Designing a minibinder against a putative Plasmodium GNAT family N-acetyltransferase

Target sequence: MASYQYFSYIDLYKVNNVNLDPFTEVFNDKFYLRYIYKWPHMNIITKEIDDHTSGYILGKEEGFGQDYHGHVTALSIEEDSRRTGKGVDLMTEFEKITQIIHKGNFVDLFVRVSNNPAINMYKKLGYVINEEINNYYCGNESALDMRKYLDITNS

Starting binder sequence: SMSPEEIMEFAKEMFERGLEAFKDDPFMSKYPAIETTLDYVSDKFPVSEDQLEEIREELLEMIQ

Structure prediction before any mutation:
């Protein structure tokens, strides 16, 4: 039985990749620390009964007025935990936080155009493709911008 | 005690290393890589917010 907690600085070493060189390790750490510091209540980590990490979602709130929304920056599920519904659960919780706490108008995300499993999952969750952004990722792969509008009038 | 020009060149070098290191990373896109580079610079050097903004603008030009 998994538990869901806010991702904090003490969880950082649980998500680090093995065998990173010193530069890559520091660069990666600063990426995660920025989210933990700036949006402490929009980052969620899943922990199993034995306290190991099985997945996480990293995100932020951004924009103004009708453009105010939640943005999912990273969704990661441990290989052994894939197909257990944790990706859906993390996305659903992020949507609730955006909708109920922040009153954001939508949730958006970028996903590699080659990542068909993720694209299909987002479509099943009600996300629609808004546009394609050329050369978005560091290796120049394009992204799909996908969005799901939220009903914030019934909160 | 690096000059502003030396700090700018350091930032560009770190950003280019980040782009290569994370070219296949599923989450590290060019915009988060810019912000991460700025965090790296501000952690290493005593820079003002104005200096960081100048560096951000330069890195944004590099990906245009």
């Amino acid at each position: 039985m998994a538990s869901y907690q806010y991702f904090s600085y003490i969880d950082l070493y649980k998500v680090n990749n093995v065998n990173l060189d010193p530069f890559t390790e520091v660069f990666n750490d600063k990426f995660y620390l920025r989210y933990i510091y700036k949006w402490p209540h929009m980052n969620i980590i899943t922990k199993e009964i034995d306290d190991h990490t099985s997945g996480y979602i990293l995100g932020k709130e951004e924009g103004f007025g009708q453009d105010y929304h939640g943005h999912v920056t990273a969704l990661s599920i441990e290989e052994d935990s894939r197909r257990t519904g944790k990706g859906v659960d993390l996305m659903t919780e992020f949507e609730k936080i955006t909708q109920i706490i922040h009153k954001g108008n939508f949730v958006d995300l970028f996903v590699r155009v080659s990542n068909n499993p993720a694209i299909n999952m987002y479509k099943k969750l009600g996300y629609v493709i808004n546009e394609e952004i050329n050369n978005y990722y560091c290796g120049n792969e394009s992204a799909l911008d996908m969005r799901k509008y939220l009903d914030i009038t019934n909160s | 005690s690096m000059s502003p020009e030396e700090i700018m060149e350091f930032a560009k070098e770190m950003f280019e290393r980040g782009l290569e290191a994370f070219k296949d990373d599923p989450f590290m896109s060019k915009y988060p890589a810019i912000e991460t580079t700025l965090d790296y610079v501000s952690d290493k050097f005593p820079v003002s917010e104005d200096q960081l903004e100048e560096i951000r603008e330069e890195l944004l030009e590099m990906i245009q």

All structures and outcomes here are computed predictions, and none has been tested in the laboratory.

The first mutant, F22Q/Y31P/D50E, is disfavored by the calculation. In the starting binder, F22 on helix 1 rests against target T24, F27 and N28, Y31 on helix 2 lies against target Y136, and D50 on helix 3 makes no lasting contact. The mutant has no reliable placement on the target, so its contacts cannot be read. Proline removes an aromatic ring and a backbone NH, which could disturb helix 2, but the three substitutions cannot be judged separately. The starting design remains the parent sequence, the best so far and the basis for the next mutant.

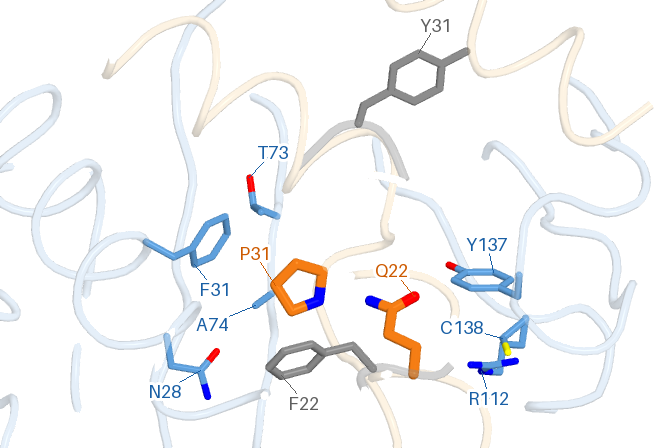
F22Q/Y31P near target N28, F31, Y137 and C138, with old side chains in gray, new ones in orange and target residues in blue. Throughout, dashed lines are the polar contacts of just the one model drawn; the discussion ignores those that don't recur across predictions.

L19I/F27Y/M28E is predicted to bind more weakly than the parent sequence. Binder L19 normally touches target C138. In the loop after helix 1, binder F27 sits on the target strand at A74, L75 and S76, and binder M28 meets target F27 and F31. Putting a hydroxyl and a charge into this largely nonpolar patch may be costly, although the mutant's position is too uncertain to tell.

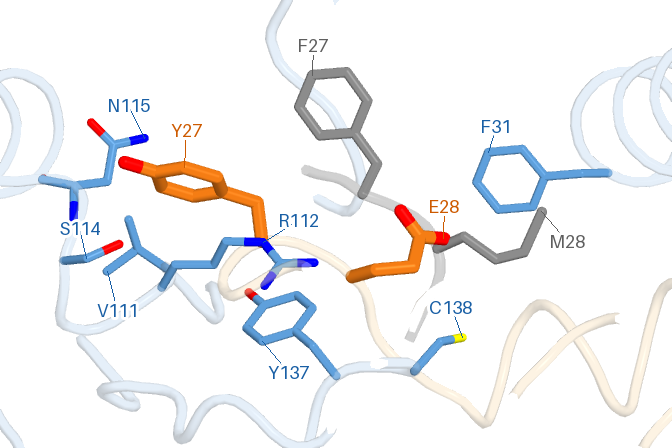
F27Y/M28E, overlaid on the earlier design's pose, near target F31, R112, Y137 and C138.

D24E/S29D/T36V is also expected to hurt. In the parent sequence, D24 only grazes target R112, S29 hydrogen bonds to target Y136, and T36 on helix 2 nestles against target F27, K30 and F31. Valine keeps the shape of threonine without its hydroxyl, while aspartate brings a charge to the Y136 contact. No dependable complex emerges to show which change matters.

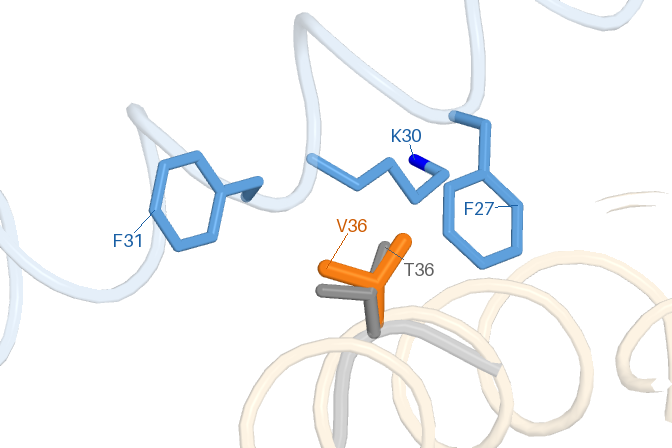
T36V, overlaid on the earlier design's pose, beside target F27, K30 and F31.

The calculation disfavors L19V/F22Y/T36V. These substitutions shorten the side chain facing target C138, add a hydroxyl to the ring facing target F27, and again remove the hydroxyl at binder position 36. Each is modest, yet together they leave the binding mode unresolved. T36V is shared with the previous mutant, but is not tested alone.

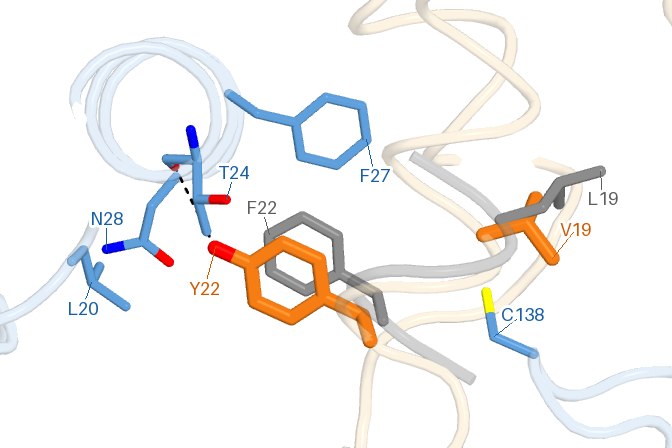
F22Y/L19V beside target T24, F27, N28 and C138.

M14Q/A21S/P32D is predicted to bind much more tightly. On helix 1, Q14 keeps methionine's contact with target F23, and S21 hydrogen bonds to target T24, which alanine only brushed. Early in helix 2, D32 stays against target F31 and adds a hydrogen bond to target Y35 that proline could not make. Binder F22 also reaches target C138, while binder S29 loses its hydrogen bond to target Y136. The new polar partnerships plausibly explain the gain, though the credit belongs to the set. This mutant becomes the parent sequence.

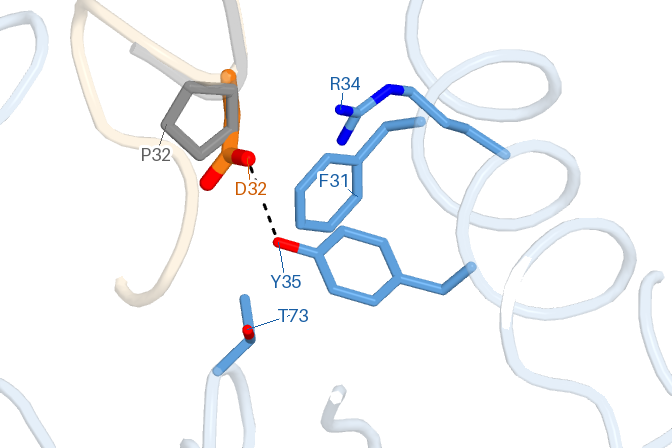
P32D among target F31, R34, Y35 and T73.

L19Y/F22S/D43I is strongly disfavored relative to the new parent sequence. Y19 keeps the contact with target C138 and adds a hydrogen bond to the backbone of target G139. However, the small S22 no longer reaches target T24, F27 or N28, and I43 on helix 2 gives up aspartate's salt bridge with target K30. Binder S21 and K23 lose hydrogen bonds too. The lost packing and charge pairing probably outweigh the additions.

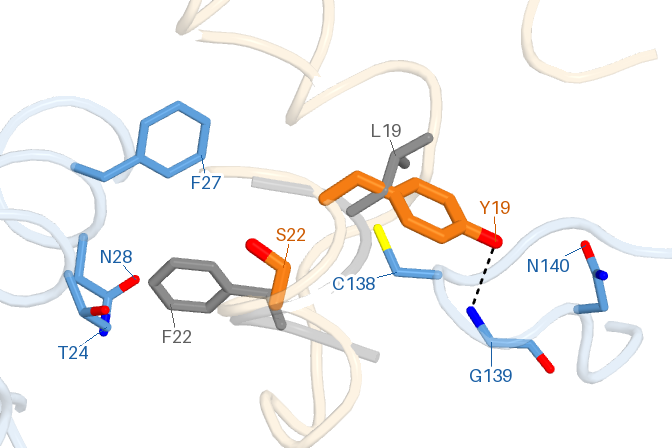
F22S/L19Y near target T24, F27, N28, C138 and G139.

R17V/D25S/F27Q is expected to hurt a great deal. On helix 1, V17 loses arginine's contact with target F23. S25 preserves a backbone hydrogen bond to target R112 and touches target E25. Q27 still meets target A74 and hydrogen bonds to the backbone of L75, but no longer covers L75 and S76 as the ring did. A flexible amide may be a poor replacement for that broad nonpolar face, although all three substitutions could contribute.

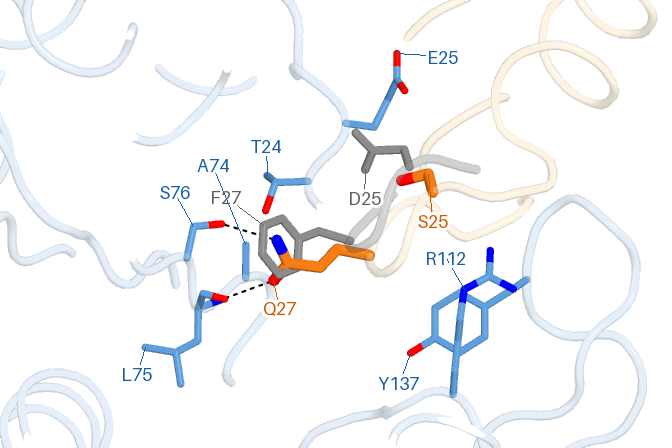
F27Q/D25S near target E25, A74, L75, S76 and R112.

F22Q alone is predicted to bind about as tightly as the parent sequence, and is not retained. Glutamine loses the contact with target T24 but still reaches target F27 and C138, and it hydrogen bonds to target N28. Unlike serine, it appears long enough to stand in for the ring. This suggests that F22Q was not the main problem in the first mutant, although the background differed.

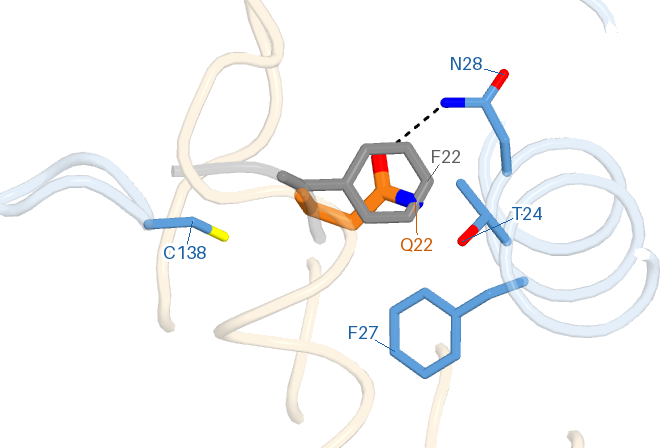
F22Q beside target T24, F27, N28 and C138.

The calculation disfavors M28I. In the current parent sequence, this loop methionine spans target F27, F31 and C138, and its backbone hydrogen bonds to that of C138. Isoleucine retains only the F31 contact. Both residues are hydrophobic, so the difference probably lies in shape: a long, unbranched chain can reach surfaces that one branched near the backbone cannot.

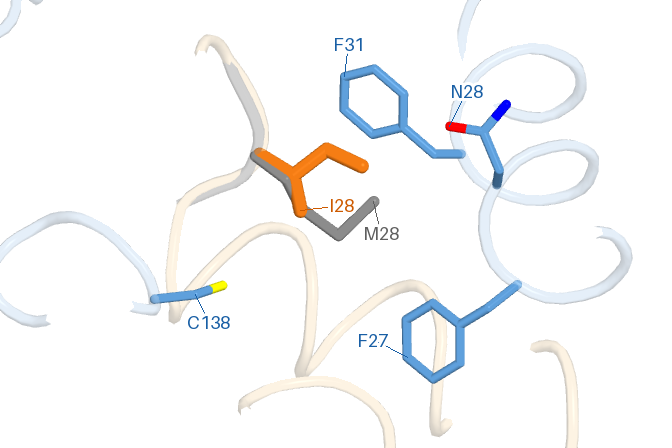
M28I among target F27, N28, F31 and C138.

E57Q leaves predicted binding essentially unchanged. Neither glutamate nor glutamine at this helix 3 position makes a persistent contact with the target, so the charge seems to matter little. The parent sequence stays as it is.

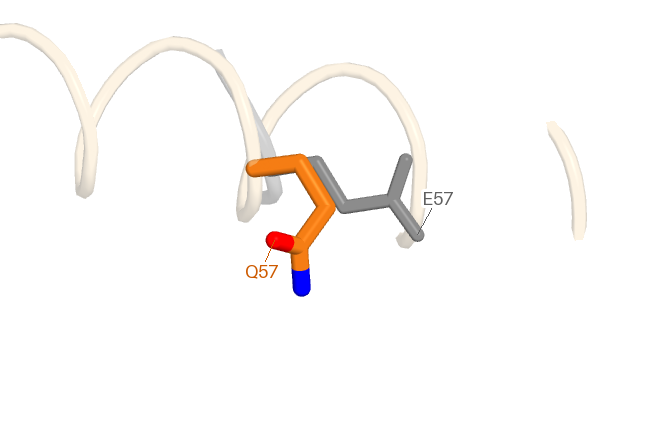
E57Q, with no target residue close enough to be drawn.

S42A is expected neither to help nor to hurt. This helix 2 position stays clear of the target with or without its hydroxyl. Neighboring binder D43 gains packing against target K30, but with no clear benefit, and the substitution is not kept.

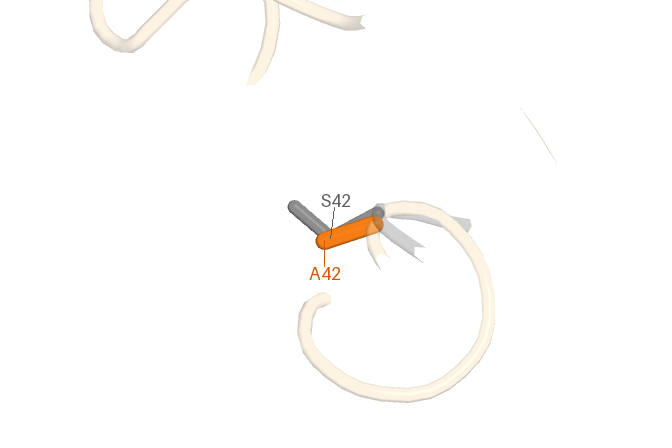
S42A, with no target residue near enough to show.

R17I is predicted to bind more weakly. Isoleucine touches target F23 just as arginine does, so the contacts do not explain the result. Arginine's greater length, charge or helix propensity might matter, a reading that also fits the earlier mutant containing R17V.

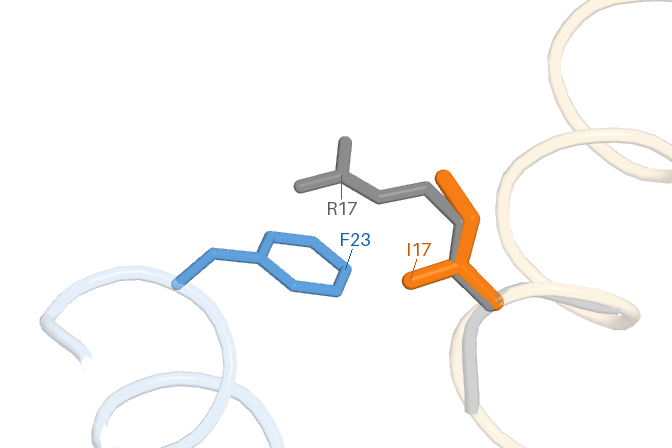
R17I beside target F23.

F45Q is favored by the calculation and becomes the parent sequence. Position 45 lies in the loop after helix 2, and neither side chain holds a contact with the target. The differences appear along the helix, where binder D32, T36 and D43 gain packing against target Y35, F31 and K30, respectively, while binder A33 leaves target F27. The effect seems indirect, perhaps a small change in how helix 2 settles.

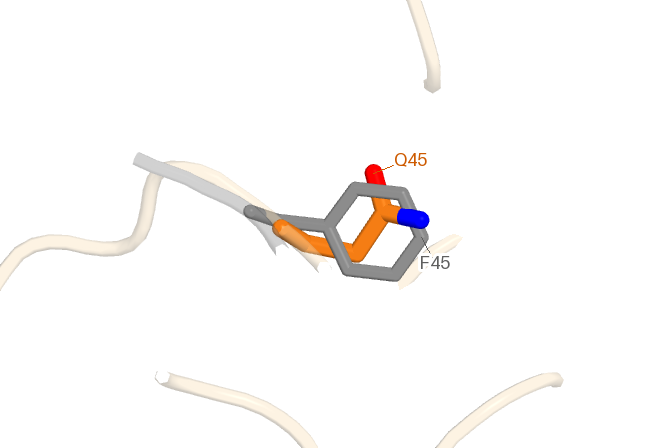
F45Q, with no target residue within drawing range.

D24S/K30S/E35Y is predicted to bind far more weakly. Position 24 remains at the fringe of target R112, and Y35 on binder helix 2 lies against target R34 as glutamate did. The largest change is at binder K30, which hydrogen bonds to target N140 and the backbone of N135 and rests on target Y137. Serine keeps only the backbone hydrogen bond with target Y136. Losing lysine's reach into this target loop is a likely cause, though it is not isolated, and binder D32 also loses its hold on target Y35.

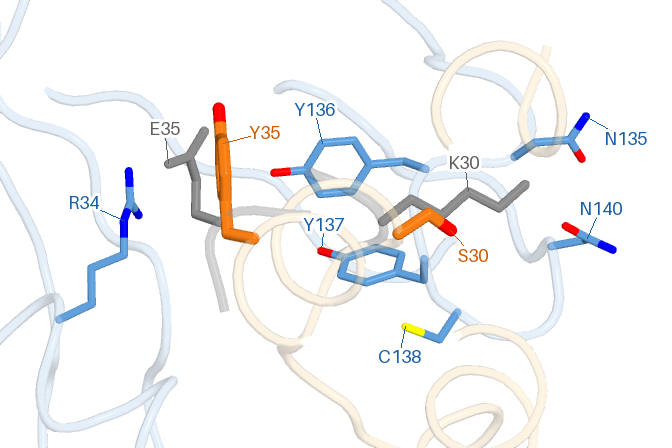
K30S/E35Y near target R34, N135, Y136, Y137 and N140.

The calculation is indifferent to L19K. Lysine still touches target C138, presumably using its hydrocarbon stem in place of leucine's branched chain. The backbone hydrogen bond between binder M28 and target C138 disappears without an evident net cost. The parent sequence keeps L19.

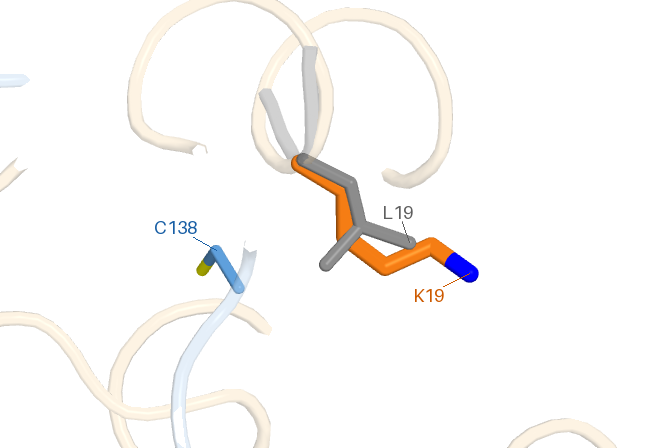
L19K beside target C138.

D25H is expected to hurt substantially. The backbone hydrogen bond to target R112 survives, but nearby loop contacts change: binder F27 leaves target L75 and S76 and meets target F31, and binder M28 loses target F27. Aspartate may help shape this loop or complement the positive charge of R112, roles that histidine, or the serine tried earlier, would fill less well.

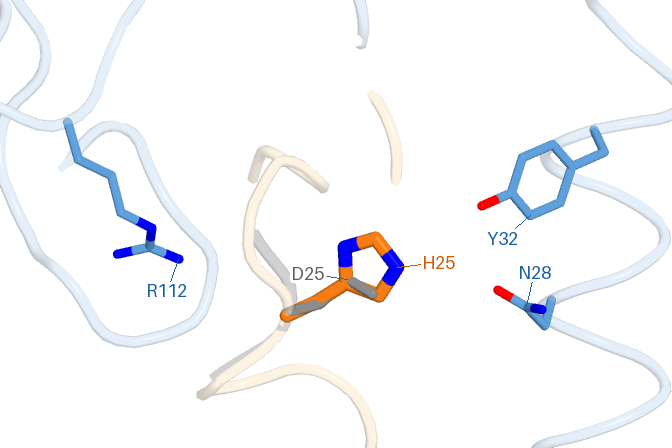
D25H near target N28, Y32 and R112.

D32R is strongly disfavored by the calculation. In the parent sequence, D32 now forms a salt bridge with target R34 as well as hydrogen bonding to target Y35. Arginine loses both and keeps only the contact with target F31, while binder S21 and K23 lose hydrogen bonds farther away. A positive charge beside R34 is probably repelled, and the result supports a role for aspartate in the earlier triple mutant.

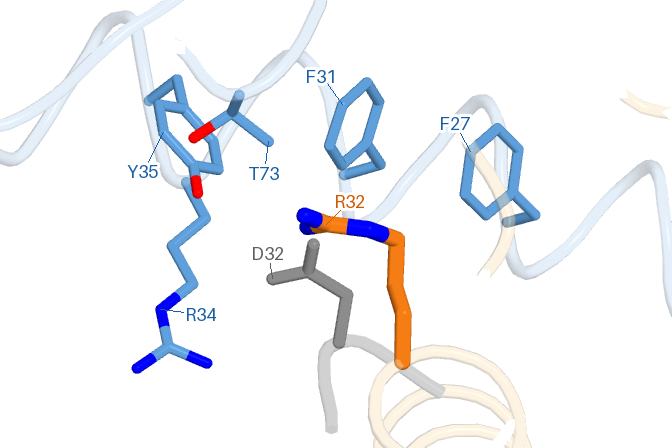
D32R among target F27, F31, R34, Y35 and T73.

The best design overall is M14Q/A21S/P32D/F45Q, which has a confidently modelled interface and is predicted to bind much more tightly than the starting binder.

Final binder sequence: SMSPEEIMEFAKEQFERGLESFKDDPFMSKYDAIETTLDYVSDKQPVSEDQLEEIREELLEMIQ

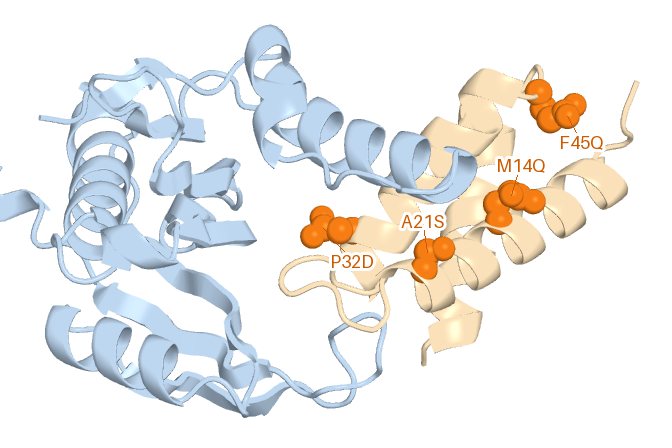
The whole final complex, with the target in pale blue, the binder in pale orange and side chains that differ from the start as orange spheres.

For this target, the predictions favor a binder loop with a nonpolar center: F27 against target A74, L75 and S76, and an unbranched M28 across target F27, F31 and C138. They favor polar partners around it, with binder D25 near target R112 and an acidic binder D32 facing target R34 and Y35. Binder S21 at target T24, the long binder K30 in the target's N135 to N140 loop, and binder D43 opposite target K30 also appear useful, though each was changed only alongside other positions. Binder Y31 and T36 supply further packing, and arginine is preferred to isoleucine at position 17.

Binder position 22 accepts phenylalanine or glutamine, position 19 accepts leucine or lysine, and the changes tried at 42 and 57 make little difference. Away from the interface, glutamine is favored over phenylalanine at 45. The calculations argue most directly against arginine at 32, histidine at 25 and isoleucine at 28 or 17, and more tentatively against shrinking the side chains at 22 and 30 or making position 27 polar.